The nanobody in this study covered a surface of an Actinomycetota glutaredoxin made up of a loop with exposed leucine and phenylalanine side chains, a neighboring stretch of strands, and charged patches on the flanking helices. All structures and binding effects described here were inferred by computation, and none was observed in an experiment.

Target sequence: MRDGSVMEIVLLSQDHCKWCDDAKAILERITPAYPASFVVVDLDSAAGRELAARGGVLFPPGLFIDGDLFSYGRLSQRKLARELDQQLSNRDQR

Starting nanobody: QVQLVESGGGLVQTGDSLRLSCAASGRTSSITQMGWFRQAPGKERELVAAIDVASGDTYYADFAKGRFTISRDNAKNMLYLRMSSLKPEDTAVYYCAAAFVYKRGSRLKGTIYWGQGTQVTVSS

A model of the two together, with the target as the first chain:
């Protein structure tokens, strides 16, 4: 159960990755409108490899929200915004 | 549910080319991504190249760009890695991998299936 006030987003990323750069731009653009934070994890780190294996993601980017896989491959801003809206709505109904 | 069998490894010399193959069987219609990883003794397993099944988009590690080519034959459920300009540092066990993402409740879950690997040894 997520009891915190901030949704935690993890972007699994690598250097020289256009879709990773696009995903960072999307996150920078839309997360300020939500109680959300994001961190970038290098796929080539131990933490990144473990996350990729647990999430079923072979290559970046991969995006996780509160520990659950949300997206792999090219990130959709529209799909992410819809998910963040829904998560915020669920929290307000508590 | 998915079985992966690699072949094509062996002993080659610096500068040689080699083609790895991976035959996928079982519940292959649910595979979302496939790829090749490698692991040298005492090192972590690392991504070499991968392909998205639906779009055909490919990804290559920096060391593979310009030398390796990943491809997939959908009709035969085969994944390939063509390696050229091989170097001693390419010596490793090469693993085929297939990612399968499915819905569990309101969330997504992923699973990676691995082959047993094929040895590639590049002598100087």
């Amino acid at each position: 159960m997520r009891d915190g006030s901030v949704m935690e987003i993890v972007l699994l990323s690598q250097d020289h990755c256009k879709w990773c750069d696009d995903a960072k731009a999307i996150l920078e653009r839309i997360t300020p409108a939500y109680p959300a934070s994001f961190v970038v994890v290098d796929l080539d780190s131990a933490a990144g490899r473990e996350l990729a294996a647990r999430g079923g993601v072979l290559f970046p980017p991969g995006l996780f929200i509160d520990g659950d896989l949300f997206s792999y491959g090219r990130l959709s801003q529209r799909k992410l915004a819809r998910e963040l809206d829904q998560q915020l709505s669920n929290r307000d109904q508590r | 549910q998915v079985q992966l069998v690699e072949s094509g490894g062996g002993l080659v010399q610096t500068g040689d080319s080699l083609r790895l193959s991976c035959a996928a069987s079982g519940r292959t219609s649910s595979i979302t991504q496939m790829g090749w990883f490698r692991q040298a003794p005492g090192k972590e397993r690392e991504l070499v190249a991968a392909i998205d099944v639906a779009s055909g988009d490919t990804y290559y590690a920096d060391f593979a760009k310009g030398r390796f080519t990943i491809s997939r034959d959908n009709a035969k459920n085969m994944l390939y890695l063509r390696m050229s300009s091989l170097k001693p540092e390419d010596t490793a066990v090469y693993y085929c991998a297939a990612a399968f993402v499915y819905k569990r409740g309101s969330r997504l879950k992923g699973t990676i299936y691995w082959g047993q690997g094929t040895q590639v040894t590049v002598s100087s």

Residues are numbered sequentially along each chain, without an antibody numbering scheme. At the start, the binder's CDR1, CDR2 and framework gathered around the target's loop residues L58 and F59, while CDR3 reached across the target's L69, F70 and Y72 to its acidic D68 and E83. Every swap was made in the binder, on the best design so far.

## Trial 1: V101I

The CDR3 residue V101 lay against the target's L69 and Y72. Against the starting design, the V101I variant won on predicted affinity and was carried forward. Isoleucine kept the contact with Y72 and met the target's G56 in place of L69. Its extra carbon probably filled the space between loop and strand better, while preserving valine's branched, nonpolar character.

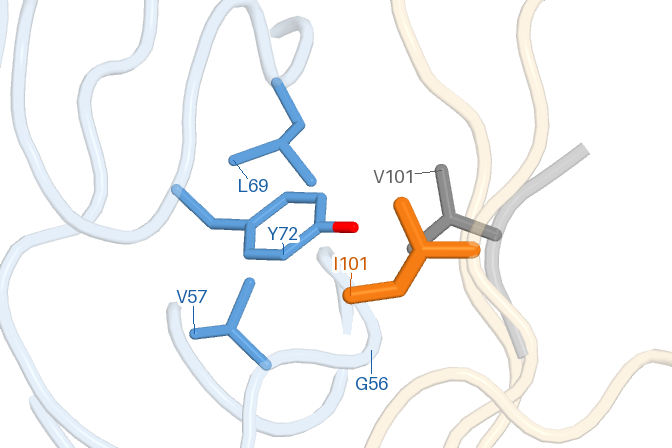
V101I beside the target's G56, V57, L69 and Y72, with the old side chain in gray, the new one in orange and target residues in blue. Throughout, dashed lines are the polar contacts of just the one model drawn; a bond that most other predictions lack is treated as absent in the text.

## Trial 2: Q33I and Y59K

In CDR1, Q33 hydrogen-bonded to the backbone of the target's L58 and touched L58, F59 and Y72. In CDR2, Y59 hydrogen-bonded to the target's Q14 and rested on F59 and P60. With Q33I and Y59K, the binder was predicted to bind far less tightly, and the pair was dropped. The variant could not be placed reliably on the target. Isoleucine cannot make glutamine's hydrogen bond, and lysine would bring a charge to a largely nonpolar patch, so either could have been responsible.

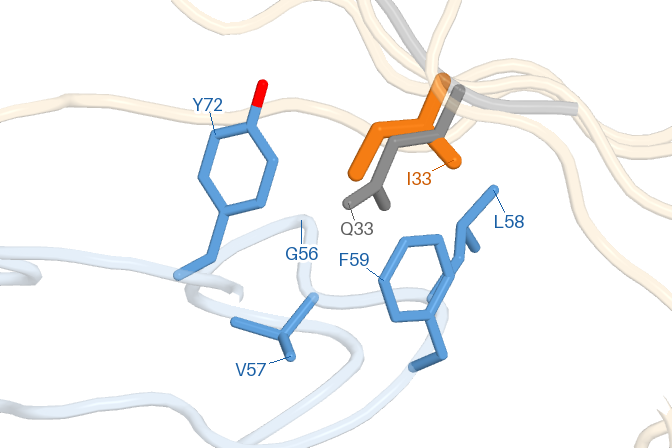
Q33I with the target's G56, V57, L58, F59 and Y72.

## Trial 3: R107Y and I112Y

In CDR3, R107 formed salt bridges with the target's D68 and E83, hydrogen-bonded to the I65 backbone and lay along F70. The binder's I112 touched the target's G56 and L58. In the double variant, the modelled association was weaker than in the best design so far, and neither swap was kept. Y107 hydrogen-bonded to the target's E83 and Q87, and Y112 to the backbone of A52 and V57. These neutral bonds may not have repaid the lost salt bridges, although the two swaps could not be judged separately.

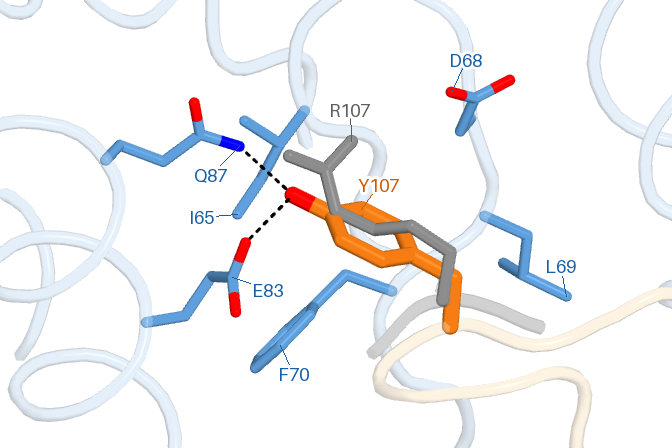
R107Y among the target's I65, D68, F70, E83 and Q87.

## Trial 4: A50K and I101Y

A50 in CDR2 touched the target's F59, and the binder's I101 sat against G56 and Y72. Compared with the best design so far, this variant lost on predicted affinity and was set aside. K50 still touched F59, while Y101 added contact with the target's L69 and a hydrogen bond to the G56 backbone. Elsewhere, the binder lost touch with the target's P60 and H16. Either larger side chain may have crowded the interface.

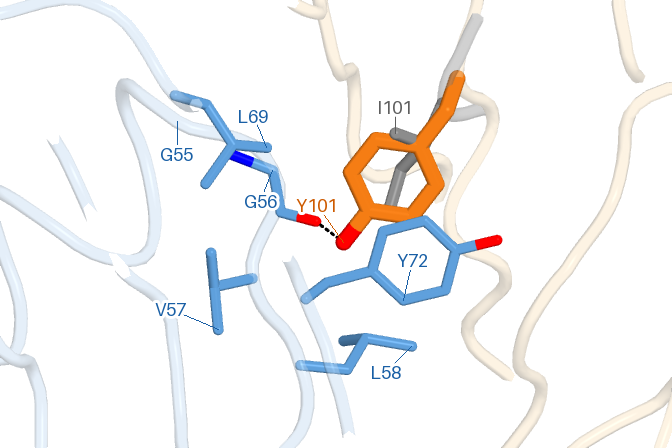
I101Y with the target's G56, V57, L58, L69 and Y72.

## Trial 5: I112Y

This trial changed only I112, the binder's contact with the target's G56 and L58. With I112Y, the binder was expected to bind much less tightly, so isoleucine stayed. Tyrosine reached the target's A53 and hydrogen-bonded to the V57 backbone, but the binder's L47 lost contact with F59, and its A97 with L58. The ring probably disturbed the fit around the target loop. The loss exceeded that in trial 3, which suggested that the effects of swaps did not simply add.

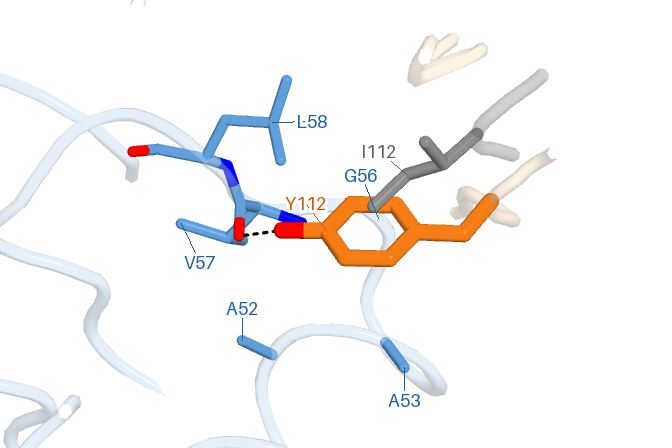
I112Y beside the target's A52, A53, G56, V57 and L58.

## Trial 6: A54G and S106R

A54 in CDR2 had no lasting contact with the target, while S106 in CDR3 hydrogen-bonded to the target's helix residue E83. In this variant, the computed binding was stronger than in the best design so far, and both swaps were carried forward. G54 remained out of contact, whereas R106 formed a salt bridge with E83 and lay against the target's Q86. A long, positive side chain suits an exposed glutamate, making arginine the likelier contributor, though this trial did not isolate it.

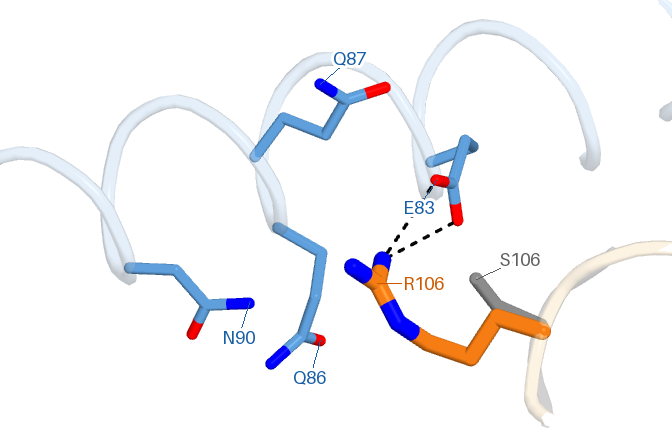
S106R with the target's E83, Q86, Q87 and N90.

## Trial 7: Q33W and R106H

The binder's Q33 held the backbone of the target's L58, and its R106 paired with E83. Against the best design so far, the variant with Q33W and R106H lost heavily on predicted affinity and was discarded. No dependable binding arrangement emerged. Tryptophan may have been too bulky for the space beside the target loop, and the shorter, mostly neutral histidine was unlikely to preserve the salt bridge.

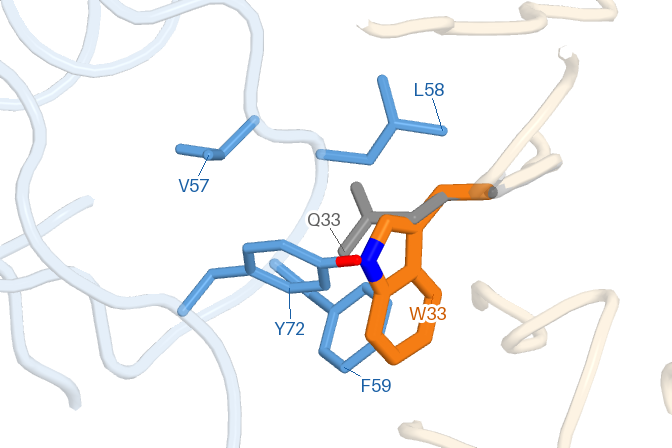
Q33W near the target's V57, L58, F59 and Y72, with the variant laid onto the earlier design's pose.

## Trial 8: T32E

T32 in CDR1 only grazed the target's Y72. With T32E, the binder was predicted to bind about as tightly as before, and the swap was not adopted. Glutamate gained a hydrogen bond to Y72. Such a bond competes with water, and its benefit may have been canceled by the cost of partly shielding a charge.

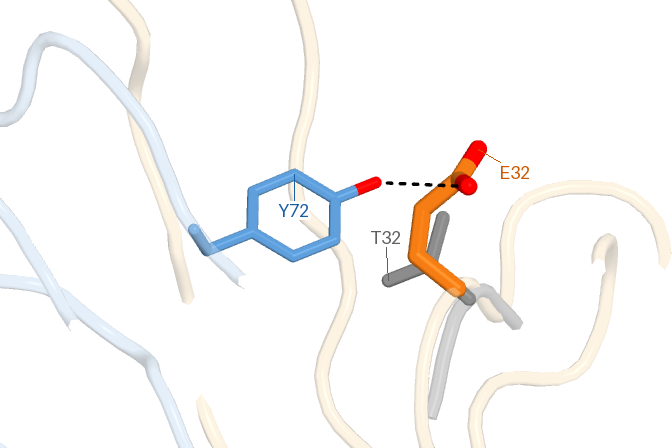
T32E next to the target's Y72.

## Trial 9: R106S and L108N

The binder's R106 engaged the target's E83 and Q86. Nearby in CDR3, L108 made a backbone-to-backbone hydrogen bond with the target's L69 and lay along L69, F70, S71 and Y72. In the double variant, the modelled binding was about as strong as in the best design so far, which was retained. S106 fell out of contact, and N108 touched only L69. New hydrogen bonds, from the binder's Q33 to the target's G56 backbone and from its D52 to Y72, may have compensated.

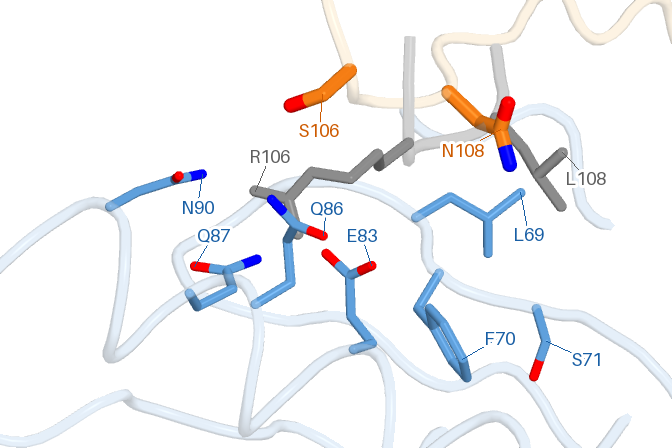
L108N and R106S with the target's L69, F70, S71, E83 and Q86.

## Trial 10: Y59N

The binder's Y59 hydrogen-bonded to the target's Q14 and touched C17, F59 and P60. Against the best design so far, the Y59N variant won on predicted affinity and was carried forward. Asparagine kept the bond to Q14 and the contact with F59, and the framework residue L47 now reached the target's L43. The compact amide perhaps supplied the useful polar group while letting the surfaces settle together more comfortably.

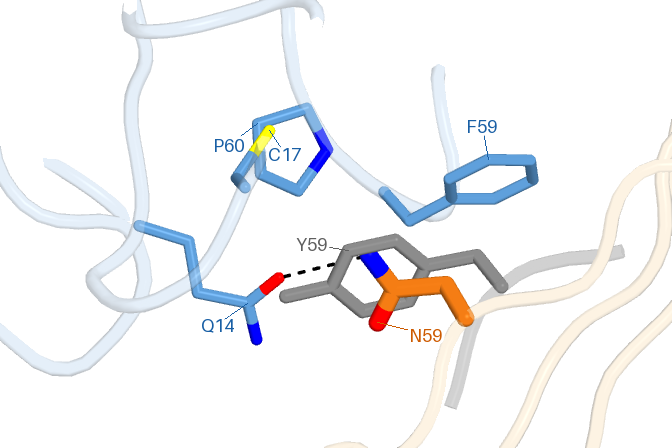
Y59N with the target's Q14, C17, F59 and P60.

## Trial 11: R106H and G110P

R106 in CDR3 paired with the target's E83, and the backbone of the binder's G110 hydrogen-bonded to that of the target's G55. With R106H and G110P, the binder was expected to bind far less tightly, and both were rejected. H106 made no lasting contact, and P110 lay against the target's G56, L69 and Y72. The binder moved on the target, and its Q33 left L58 for the backbone of Y72 and R74. Proline restricts the backbone and lacks an amide hydrogen, which could explain the movement, but the lost salt bridge may also have mattered.

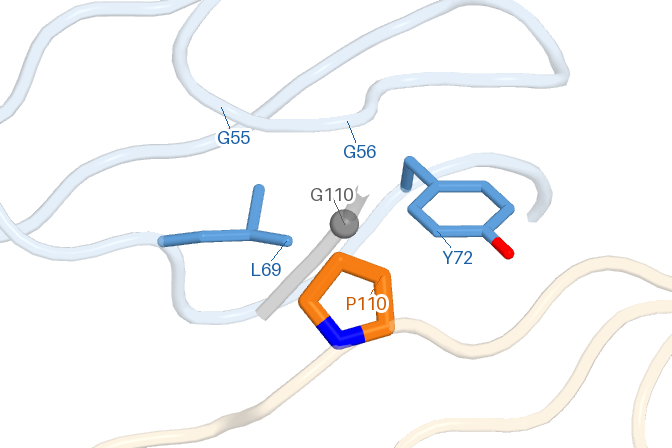
G110P beside the target's G55, G56, L69 and Y72.

## Trial 12: I51N

I51 in CDR2 had only marginal contact with the target's F59. In the I51N variant, the computed binding was much weaker than in the best design so far, so isoleucine was retained. Asparagine was equally peripheral, and the contacts did little to explain the loss. This position usually faces the nanobody's core, where a polar group could have unsettled CDR2.

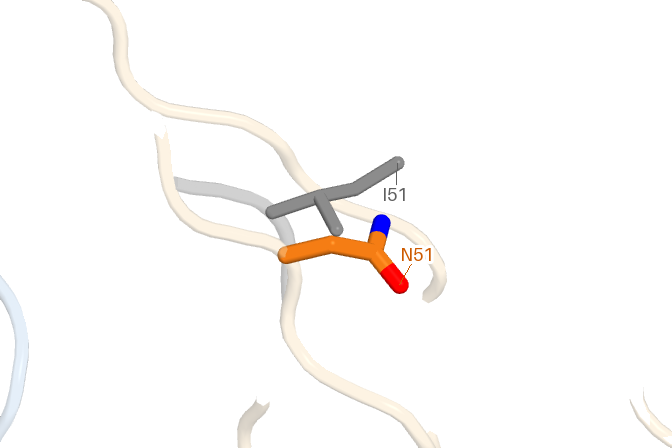
I51N, with no target residue close enough to be drawn.

## Trial 13: A99P

A99, near the start of CDR3, touched the target's L58. Compared with the best design so far, the A99P variant lost by a wide margin on predicted affinity and was dropped. The binder sat differently, with P99 against the target's F59 and Y72, and its own Q33 detached from L58 and F59. Proline probably distorted the backbone that helped to cradle L58.

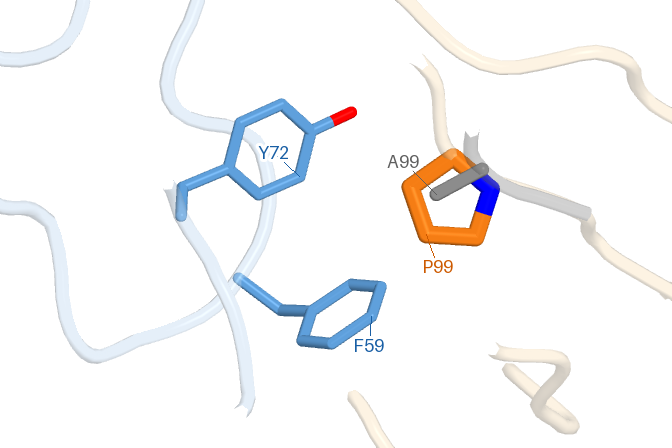
A99P with the target's F59 and Y72, and the earlier binder laid onto the variant's pose.

## Trial 14: G110E

The binder's G110 lay backbone to backbone with the target's G55, joined by a hydrogen bond. With G110E, the binder was predicted to bind much less tightly, and glycine stayed. E110 touched the target's Y72, the bond to G55 disappeared, and the binder's Q33 again abandoned L58. Glutamate and proline differ greatly, yet both accompanied a similar displacement, suggesting that this close approach depended on glycine's small size or backbone freedom.

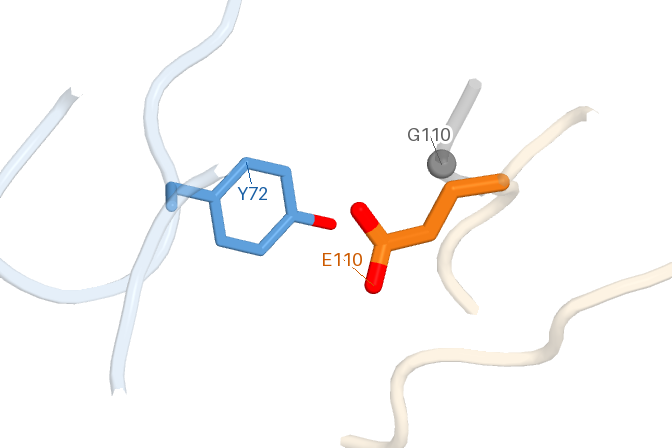
G110E near the target's Y72, with the earlier binder laid onto the variant's pose.

## Trial 15: T111L

T111 in CDR3 just brushed the target's G56. In the T111L variant, the modelled association was far weaker than in the best design so far, and the swap was discarded. Leucine also made little contact. The binder's I101 lost the target's V57, while its E44 gained a salt bridge with the target's R49. These changes gave no clear explanation, though threonine may have supported the shape of CDR3.

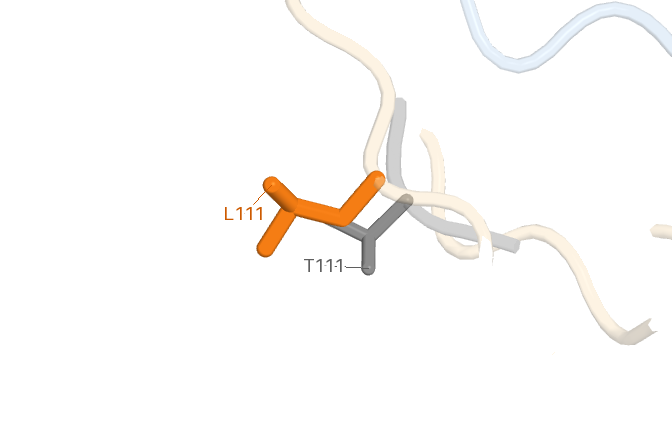
T111L, with no target residue near enough to be shown.

## Trial 16: L108N

Here L108 in CDR3, which covered the target's strand from L69 to Y72, was changed alone. Against the best design so far, the L108N variant lost heavily on predicted affinity and was not kept. Asparagine hydrogen-bonded to the L69 backbone but gave up F70, S71 and Y72, and the binder moved so that its Q33 lost the target's L58. Leucine's nonpolar surface probably helped to hold CDR3 in place. The tie in trial 9, where the binder also had S106 and Y59, suggested that this dependence varied with context.

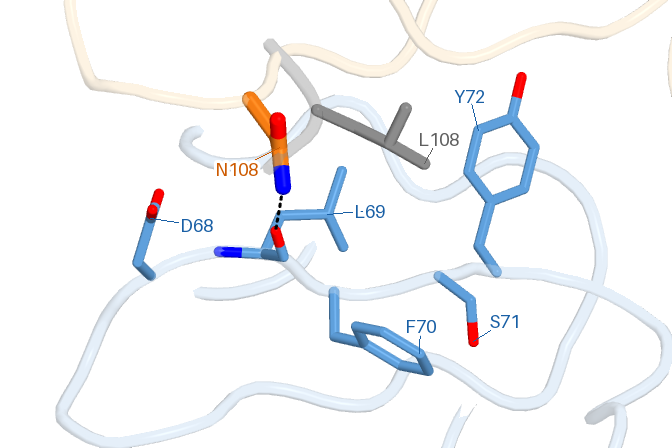
L108N along the target's D68, L69, F70, S71 and Y72.

## Trial 17: R107K

The binder's R107 lay against the target's I65, D68 and F70 and formed a salt bridge with E83. With R107K, the binder was expected to bind far less tightly, so arginine remained. Lysine kept the charge but made no persistent contact. The site probably favored arginine's reach and flat guanidinium group, which can rest on neighboring residues while pairing with a carboxylate.

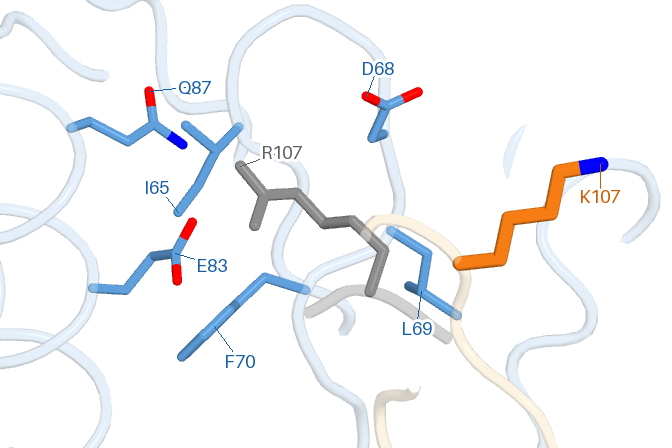
R107K among the target's I65, D68, F70 and E83.

## Trial 18: D57F and I101V

D57 in CDR2 touched the target's W19, and I101 in CDR3 touched V57 and Y72. In the double variant, the computed binding was much weaker than in the best design so far, and both swaps were dropped. F57 met the target's W19 and F59, V101 touched only L69, and the binder's N59 lost its hydrogen bond to Q14. Trial 1 suggested that valine carried some of the cost, but the new ring may also have disturbed CDR2.

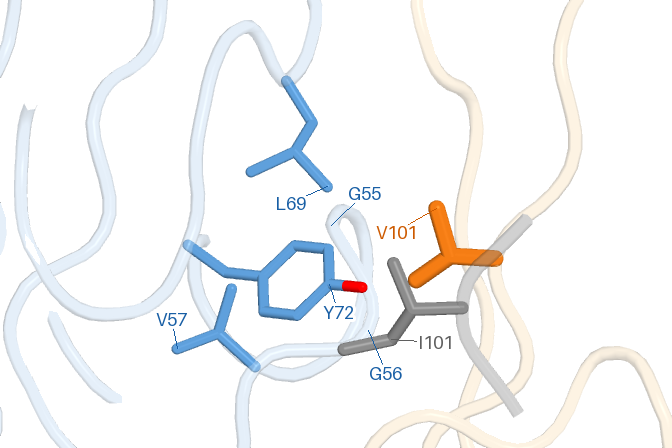
I101V with the target's G56, V57, L69 and Y72.

## Trial 19: R106S

The binder's R106, which paired with the target's E83 and touched Q86, was returned to serine. Against the best design so far, the R106S variant lost by a large margin on predicted affinity, and arginine was kept. Serine had no lasting contact, and the framework lost touch with the target's R49 and L43. Because G54 was still present in the binder, this supported arginine as a source of the gain in trial 6. The contacts did not fully explain why R106S and L108N were each so costly here yet tolerated together in trial 9.

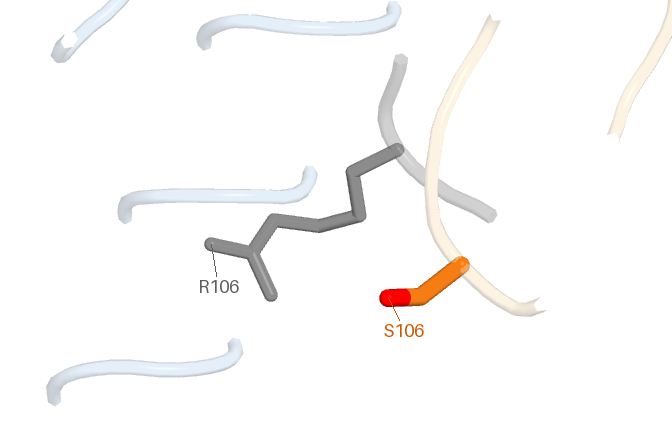
R106S, with the earlier binder laid onto the variant's pose and no target residue close enough to be drawn.

## What the target wants from a binder

The best design overall came from trial 10 and carried A54G, Y59N, V101I and S106R. It was predicted to bind far more tightly than the starting nanobody, with a confidently modelled interface.

Final nanobody: QVQLVESGGGLVQTGDSLRLSCAASGRTSSITQMGWFRQAPGKERELVAAIDVGSGDTNYADFAKGRFTISRDNAKNMLYLRMSSLKPEDTAVYYCAAAFIYKRGRRLKGTIYWGQGTQVTVSS

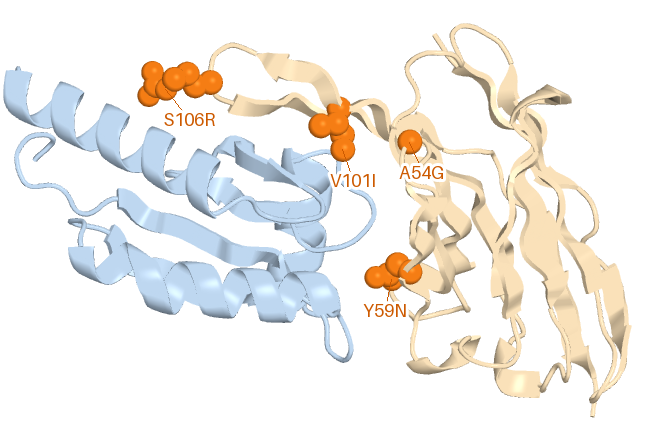
The final complex, with the target in pale blue, the binder in pale orange and the side chains that differ from the start as orange spheres.

The predictions favored a close fit around the target's L58 and F59. The binder's F37, A50, A97, A99 and I112 supplied nonpolar contacts there, while its Q33 bonded to the loop backbone, a bond lost whenever the binder was seen to move. Mid-sized aliphatic side chains were preferred at binder positions 101, 108 and 112, and glycine at 110, beside the target's G55. At the edges, the predictions favored arginine at both 106 and 107, facing the target's E83, and a compact amide at 59, facing its Q14.

They argued against proline at binder position 99, tyrosine at 112, lysine at 107 and either replacement tried at 110. Even the binder's I51 and T111, which hardly met the target, appeared worth preserving. Added hydrogen bonds did not by themselves improve predicted affinity, and the favored swaps were those that left the fit around the target loop intact.